Mutating a minibinder against a DUF4116 domain-containing protein

The target was the DUF4116 domain-containing protein from Uabimicrobium amorphum.

Target sequence: MSCMIVIACSPSQINLNEARSTDATAQDMEGYAQSDDPLLRESTAGNPNTPVSILEKLAKDQDEAVRRAVAENPNTTAAILQQLASDESWIVRDVVAFHENTDENTLRKLAEDSQYEVRLTVADNSKTPTDTLEKLSQDGNEEVQSLATKNLQMRK

Starting binder: MREKTEREAREEAARRAYLYYLLRRVVFKLFGDPGEPPEEIEAFVNSLDDDQLKHAYAIARRLRALLR

A model of the two together, with the target as the first chain:
């Protein structure tokens, strides 16, 4: 099998470009979000103009890369992030912990995450409640403990 | 050399994909939207073995602040 490359975009490359475009309409994005091609769904999830209703659907996608793109989308709501905080992929949960729209209750949950990288991201998030950061300063992981302790002291 | 479980392989693939996205986003933030991502980023990410991937991912996490 050889990769078809080329100068002009193939039909599926044209659709990927459209899914990434700030000019794509909500109707176009609904079609892209239902595509059998996971790259098209992922590109739609990453588009900053994708309507929240479509992001809600893509947050339940079977493909981890699609759900991760939803968690990274700057317009993803706190409610969608709360749902993704229970994702099976710890990388999706880590992206949720980093997101600026993630609310305090979701951060409290992620502070108890089994994956230390997720807890480390919670310790680094400026919106993490002080009592949660205090718990993280007693974390069993030395990096989480050290970062949480430092950030607690910076809050005074 | 230990054989990878299916779960470990999936986590490695997710880490590669996320490292790829972080690097693209950093490039976008620093230089503007390139449209098509540079092929060098994908080739680089795919060339990393497990240990290199873990280190590159840890570094990229610190660079995430550039995306805020």
């Amino acid at each position: 099998m050889s990769c078809m490359i080329v100068i002009a975009c193939s039909p599926s490359q044209i659709n990927l470009n459209e899914a990434r475009s700030t000019d794509a309409t909500a109707q176009d994005m609904e079609g892209y979000a239902q595509s059998d091609d996971p790259l098209l769904r992922e590109s739609t999830a990453g588009n900053p103009n994708t309507p929240v209703s479509i992001l809600e659907k893509l947050a339940k996608d079977q493909d981890e890369a699609v759900r991760r793109a939803v968690a990274e989308n700057p317009n993803t709501t706190a409610a969608i992030l709360q749902q993704l905080a229970s994702d099976e992929s710890w990388i999706v949960r880590d992206v949720v912990a980093f997101h600026e729209n993630t609310d305090e209750n979701t951060l409290r949950k992620l502070a108890e995450d089994s994956q230390y990288e997720v807890r480390l991201t919670v310790a680094d998030n400026s919106k993490t409640p002080t009592d949660t950061l205090e718990k993280l300063s007693q974390d069993g992981n030395e990096e989480v403990q050290s970062l949480a302790t430092k950030n607690l002291q910076m809050r005074k | 050399m230990r054989e990878k479980t299916e779960r470990e392989a999936r986590e490695e693939a997710a880490r590669r994909a996320y490292l790829y996205y972080l690097l693209r986003r950093v490039v976008f933030k620093l230089f503007g939207d390139p449209g098509e991502p540079p092929e060098e980023i994908e080739a680089f990410v795919n060339s990393l073995d497990d240990d290199q991937l873990k280190h590159a991912y840890a570094i990229a996490r610190r660079l995430r602040a550039l995306l805020r």

All structures and binding effects below were computed, not measured, and should be read as predictions.

Step 1. Honestly, the p.Arg15Phe, p.Ala17Glu, p.Arg61Ser mutant looked like a step backward in predicted binding. In the binder's first helix, Arg15 had only grazed target Trp90 and Ile91, and Ala17 target Arg68. Arg61, in the third helix, had formed a salt bridge with target Asp94 and hydrogen bonds to Thr121 and the Glu117 backbone. The mutant could not be placed reliably on the target. Serine's short reach was a plausible cause, but no mutation was isolated, and the starting design remained the incumbent.

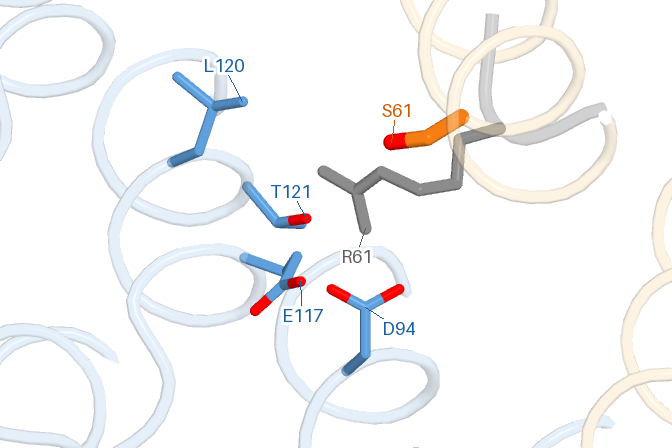
p.Arg61Ser beside target Asp94, Glu117, Leu120 and Thr121, with the old side chain gray, the new one orange and target residues blue. Only one of the repeated predictions is pictured each time, with dashes for its possible hydrogen bonds; the text counts only contacts that most of the models share.

Step 2. Should p.Arg64Phe be made, the prediction ran, recognition of the target would deteriorate. Binder Arg64, in the third helix, had paired with target Asp94, hydrogen-bonded to Thr121 and lain against Phe98. Phenylalanine could offer packing but neither charge nor a hydrogen-bond donor, which probably explained why no dependable binding mode emerged. Arg64 stayed.

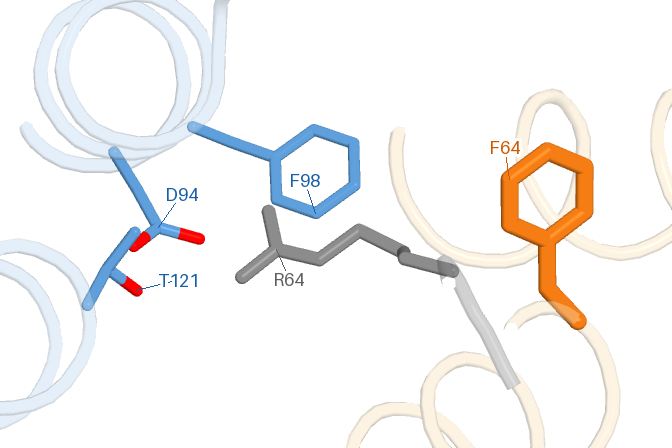
p.Arg64Phe overlaid on the earlier pose, with target Asp94, Phe98 and Thr121.

Step 3. With p.Ala65Leu, the binder appeared to bind the modeled target about as tightly. Leucine, in the third helix, rested against target Phe98, which alanine had only brushed, and binder Tyr18 gained a hydrogen bond to target Glu72. The added contacts brought no clear benefit, so the incumbent kept Ala65.

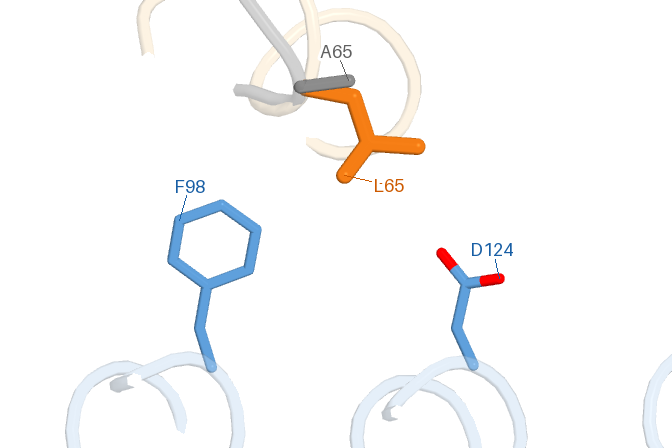
p.Ala65Leu near target Phe98 and Asp124.

Step 4. The p.Arg61Tyr mutant looked like a setback in the prediction. Its placement on the target was uncertain, leaving no evident replacement for arginine's bonds to target Asp94, Glu117 and Thr121. A rigid aromatic ring may have fitted poorly where a long, flexible chain had been. The mutation was dropped.

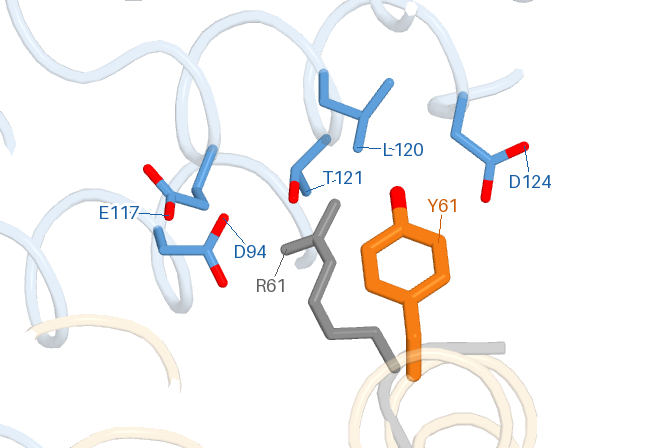
p.Arg61Tyr among target Asp94, Glu117, Leu120, Thr121 and Asp124.

Step 5. With p.Ala14Glu in place, recognition of the target was predicted to improve. Alanine, in the first helix, had scarcely reached target Glu64, Arg68 and Ile91. Glutamate hydrogen-bonded to target Ser89 and packed against it and Ile91, suggesting that a longer chain with a polar tip suited this spot. Elsewhere, binder Glu11 met target Trp90, Tyr57 met Ile91, and Tyr18 hydrogen-bonded to Glu72. This design became the incumbent.

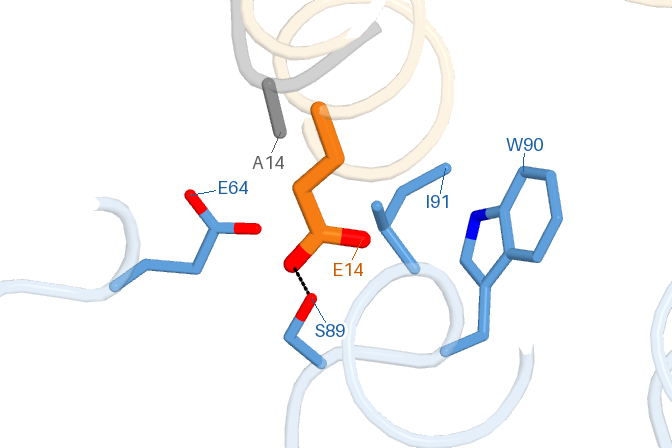
p.Ala14Glu with target Glu64, Ser89, Trp90 and Ile91.

Step 6. With p.Arg15His, the binder appeared in the model to bind less tightly. In the new incumbent, Arg15 lay against target Trp90 and formed a salt bridge with Glu117. Histidine is shorter and mostly neutral, so it may have failed to maintain that pairing in this setting. No trustworthy complex was obtained, and the incumbent stood.

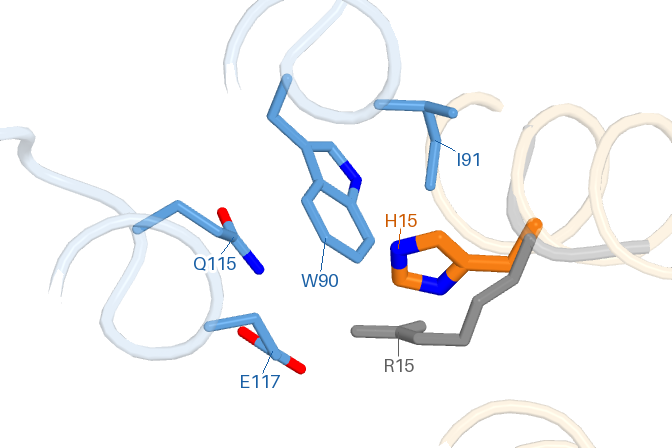
p.Arg15His overlaid on the earlier pose, with target Trp90, Ile91, Gln115 and Glu117.

Step 7. Honestly, the p.Arg15His, p.Arg25Tyr, p.Arg61Met mutant looked like an improvement in predicted binding. His15 retained the packing on target Trp90 and replaced the Glu117 salt bridge with a hydrogen bond. At position 25, in the first helix, a salt bridge to target Glu72 gave way to tyrosine packing against Phe98. Met61 gave up arginine's hydrogen bond to target Thr121 and lay along Glu117 and Leu120.

The binder also shifted. Its Glu14 moved from target Ser89 to Trp90, Glu11 left Trp90, and Tyr18 gained packing on Trp90 and a hydrogen bond to Asp94. Since p.Arg15His alone had hurt, its effect seemed to depend on its companions or the new pose. No single mutation could be credited, and all three were carried forward.

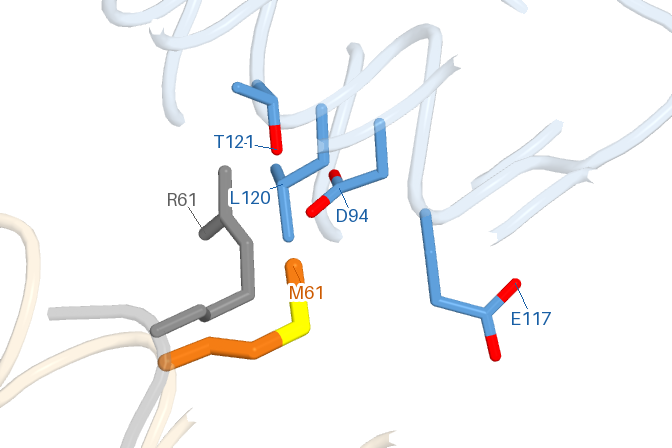
p.Arg61Met with target Asp94, Glu117, Leu120 and Thr121.

Step 8. Should p.Glu14His, p.Glu36Gln and p.Arg68Leu be made together, the model indicated, recognition would deteriorate sharply. Binder Glu14 had hydrogen-bonded to and packed against target Trp90, while Glu36, in a loop, had only skimmed Gln13 and Arg20. The binder's terminal Arg68 had leaned on target Phe98 and hydrogen-bonded to its backbone. The mutant found no convincing pose. Changes at 14 and 68 were the likelier causes, though their effects could not be separated, and the set was discarded.

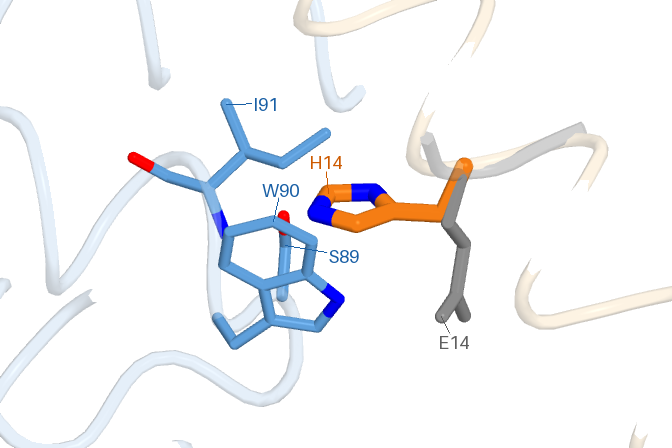
p.Glu14His overlaid on the earlier pose, with target Ser89, Trp90 and Ile91.

Step 9. With p.Tyr18Trp, the binder appeared to bind the modeled target far less tightly. Like tyrosine, tryptophan at this first-helix position packed against target Trp90, Ile91 and Asp94 and hydrogen-bonded to Asp94, and it also reached Glu117. These contacts did not explain the large loss, although the bulkier ring may have strained the fit. Tyr18 was retained.

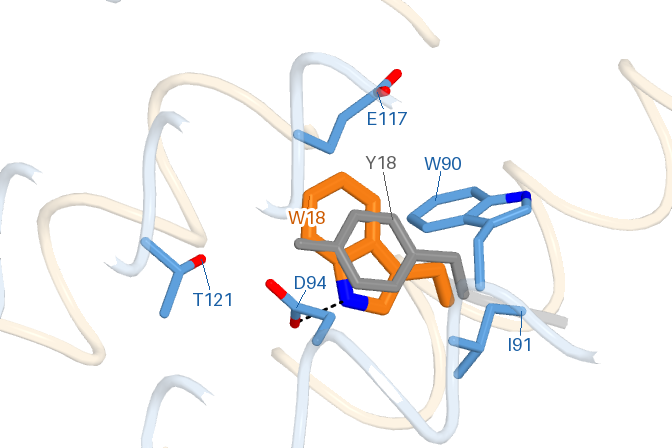
p.Tyr18Trp among target Trp90, Ile91, Asp94, Glu117 and Thr121.

Step 10. The p.Ala17Arg mutant looked like an advance in the prediction. Alanine had made only glancing contact with target Ile91. Arginine packed against it and formed a salt bridge with target Glu64, probably benefiting from both its long stem and its positive tip. Binder Tyr57 gained a hydrogen bond to target Tyr116, while Tyr21 lost its packing on Glu72 and Val95. The mutant became the incumbent.

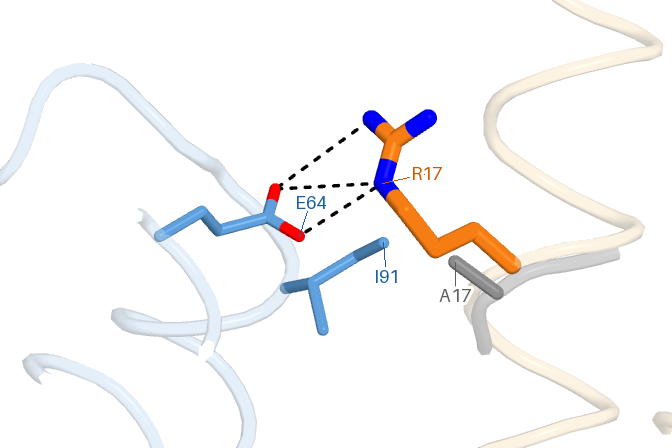
p.Ala17Arg beside target Glu64 and Ile91.

Step 11. Were p.Tyr21Thr made, recognition was expected to deteriorate. Tyrosine, in the first helix, had covered target Arg68 and Ile91. Threonine still touched target Arg68 and added a hydrogen bond to it, but no longer reached Ile91. Binder Arg17 also lost Ile91, and Arg24 lost a salt bridge to target Glu42. The new bond apparently could not make up for the missing ring, and Tyr21 stayed.

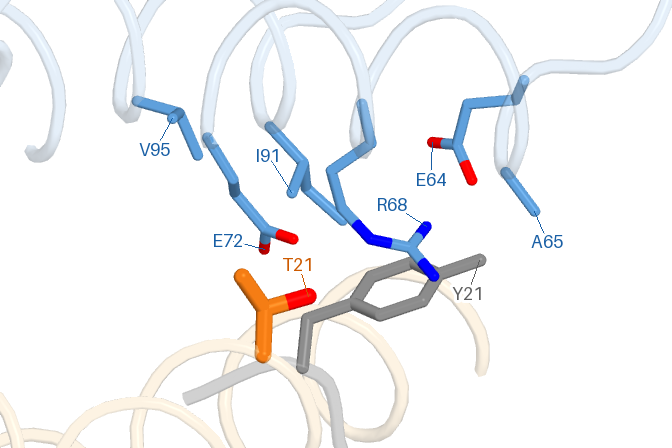
p.Tyr21Thr with target Glu64, Ala65, Arg68, Glu72, Ile91 and Val95.

Step 12. With p.Asp49Thr, the binder appeared to bind about as tightly in the model. Neither side chain at this loop position made lasting contact with the target, consistent with a site outside the interface. The incumbent was unchanged.

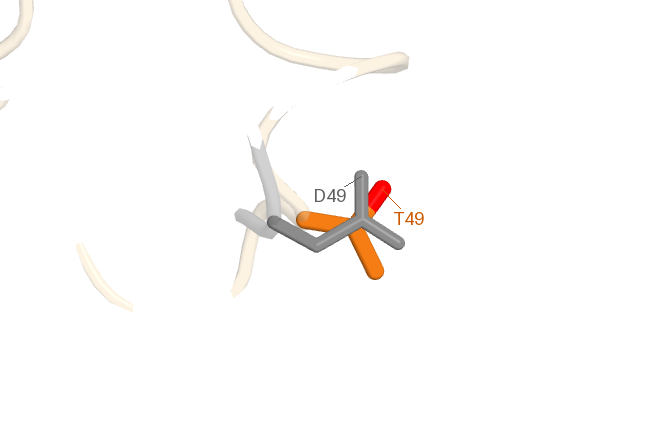
p.Asp49Thr, with no target residue close enough to be drawn.

Step 13. Honestly, the p.Tyr18Phe, p.Gly35Leu, p.Met61Leu mutant looked like a step backward in predicted binding. Phe18 still packed against target Trp90, Ile91 and Asp94, but lost Glu117 and, lacking a hydroxyl, the hydrogen bond to Asp94. Gly35, in a loop, had brushed target Arg20, whereas leucine there made no steady contact. Leu61 only grazed target Leu120, where methionine had packed against both it and Glu117. The bonds from binder Arg24 to target Glu42 and from Tyr57 to Tyr116 also disappeared. Any of these losses could have contributed, and the set was not kept.

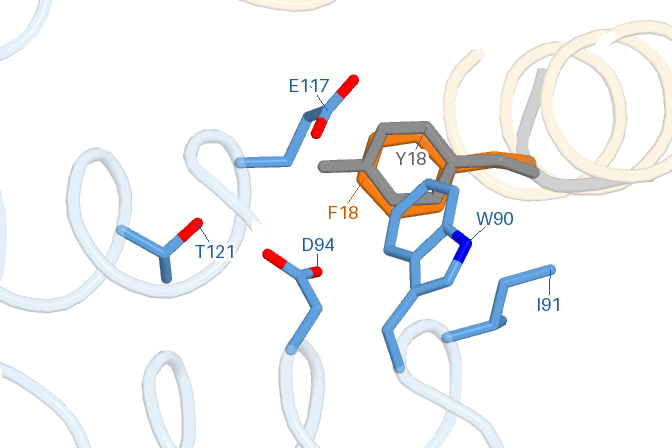
p.Tyr18Phe among target Trp90, Ile91, Asp94, Glu117 and Thr121.

Step 14. Should p.Glu14Met, p.Met61Leu and p.Ala65Lys be combined, the prediction ran, recognition would deteriorate. Met14 packed against target Trp90 and Ile91 but lacked glutamate's hydrogen bond to Trp90. Leu61 again lost Glu117 and hardly reached Leu120. Lys65 packed against target Asp124 and formed a salt bridge with it, where alanine had barely made contact. The losses at 14 and 61 seemed jointly to outweigh that gain, and the incumbent stood.

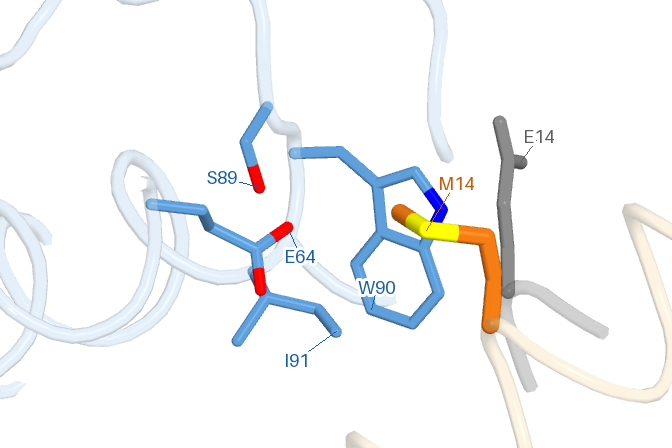
p.Glu14Met with target Glu64, Ser89, Trp90 and Ile91.

Step 15. With p.Arg17Tyr, p.Tyr18Leu and p.Tyr21Asp, the binder appeared in the model to bind far less tightly. The set removed the arginine paired with target Glu64, the tyrosine bonded to Asp94 beside Trp90, and the tyrosine covering Arg68 and Ile91. No reliable complex remained. Too much of the first helix's binding face had probably changed, though no one mutation could be blamed, and none was kept.

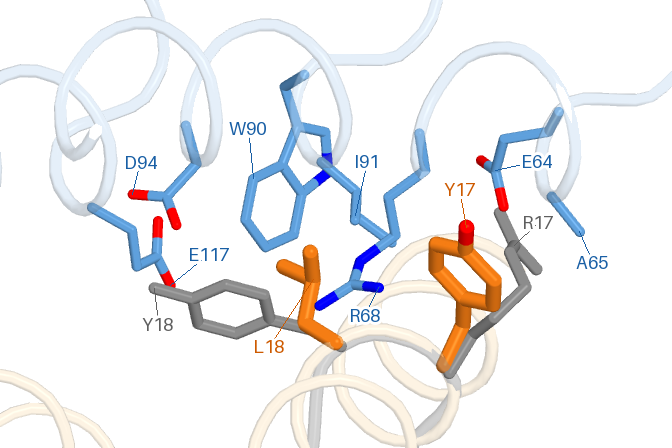
p.Tyr18Leu and p.Arg17Tyr overlaid on the earlier pose, with target Glu64, Arg68, Trp90, Ile91, Asp94 and Glu117.

Step 16. The p.Ala65Ser mutant looked like a wash in the prediction. Alanine had sat at the fringe of target Phe98 and Asp124. Serine hydrogen-bonded to Asp124, and binder Arg68 gained a salt bridge to the same residue. Such bonds may have done little more than replace bonds to water. Ala65 stayed.

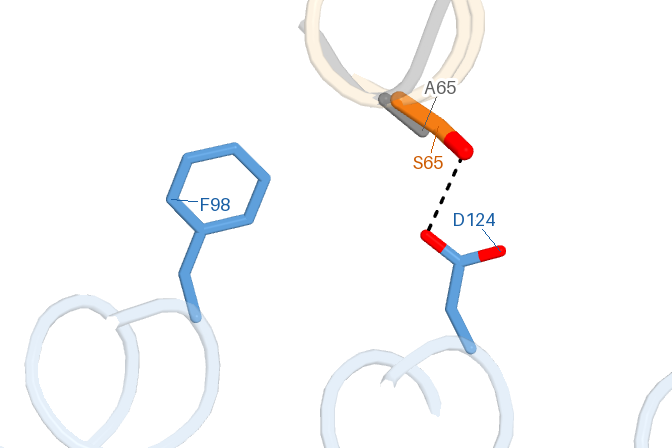
p.Ala65Ser near target Phe98 and Asp124.

Step 17. Were p.Tyr57Val made, recognition was expected to improve. Tyrosine, in the third helix, had hydrogen-bonded to target Tyr116 and Glu117, while valine made no persistent contact with the target. The contacts did not account for the gain, though a smaller side chain may have let the binder settle more easily. The mutant became the incumbent.

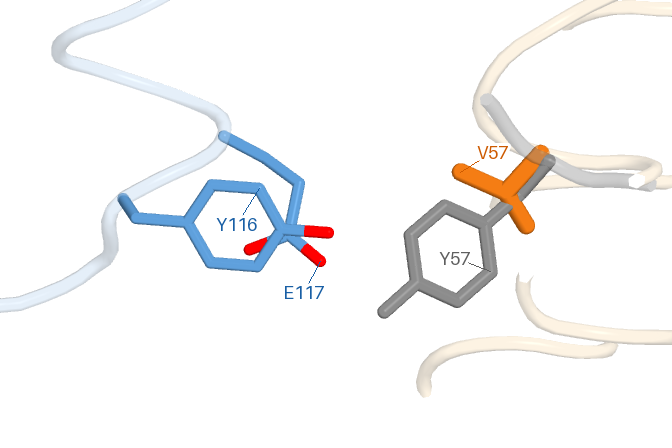
p.Tyr57Val with target Tyr116 and Glu117.

Step 18. With p.Ala58Arg, the binder appeared to bind the modeled target about as tightly. Alanine, in the third helix, had stayed clear of the target, whereas arginine reached Glu143 and formed a salt bridge. A pairing at the edge of the interface evidently added little, and the mutation was not adopted.

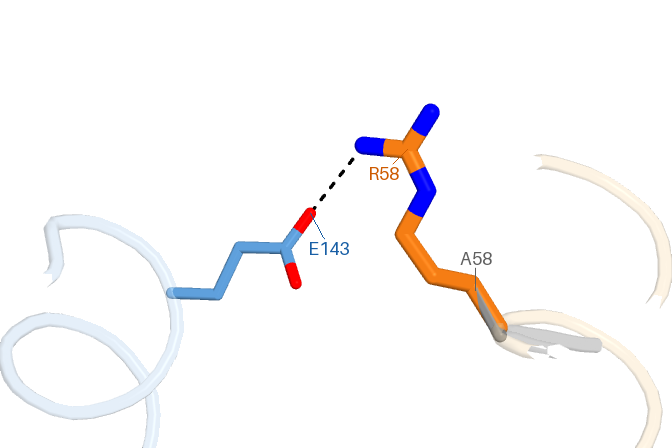
p.Ala58Arg beside target Glu143.

The best design overall was the incumbent from step 17, carrying p.Ala14Glu, p.Arg15His, p.Ala17Arg, p.Arg25Tyr, p.Tyr57Val and p.Arg61Met. Its predicted binding was far better than that of the start, and its interface was modeled with confidence.

Final binder: MREKTEREAREEAEHRRYLYYLLRYVVFKLFGDPGEPPEEIEAFVNSLDDDQLKHAVAIAMRLRALLR

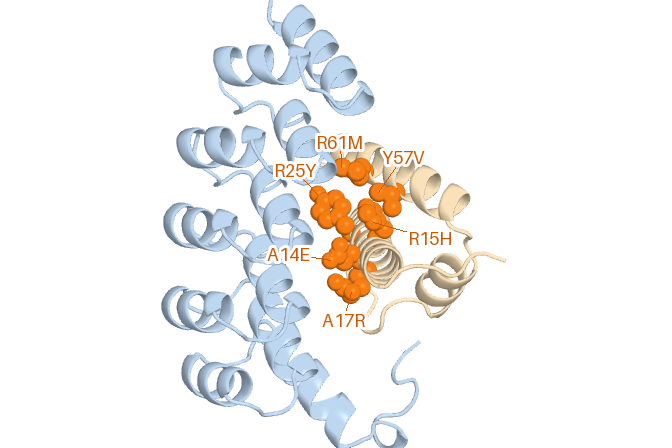
The final complex, with the target pale blue, the binder pale orange and side chains that differ from the start as orange spheres.

The predictions favored a first helix that covered the target's exposed hydrophobic residues while satisfying nearby polar groups. Around target Trp90, that meant a hydrogen-bonding glutamate at binder position 14, histidine at 15 bonded to Glu117, and tyrosine at 18 packed against Trp90 and Ile91 and bonded to Asp94. Position 17 favored a long, positive side chain facing target Glu64. Position 21 favored an aromatic ring, finally seated on target Arg68, Glu72 and Val95, while Tyr25 rested on Phe98.

In the third helix, the predictions favored arginine at 64, engaging target Asp94, Phe98 and Thr121, a flexible methionine at 61 along Glu117 and Leu120, and valine over tyrosine at 57. Binder Arg24 and Arg62 paired with target Glu72 and Asp124, respectively, though each also lay near a like charge, and the terminal Arg68 lay against Phe98. His15, Tyr25 and Met61 were supported only as a set.

The predictions argued against tryptophan at 18, threonine at 21, tyrosine at 61 and phenylalanine at 64. Less directly, since these came in combinations, they disfavored removing the polar tip at 14 or 18 and placing leucine at 61. Added contacts at 58 and 65 brought no clear gain, so the predictions favored preserving the fit around target Trp90, Ile91, Asp94 and Phe98 over adding bonds at the rim.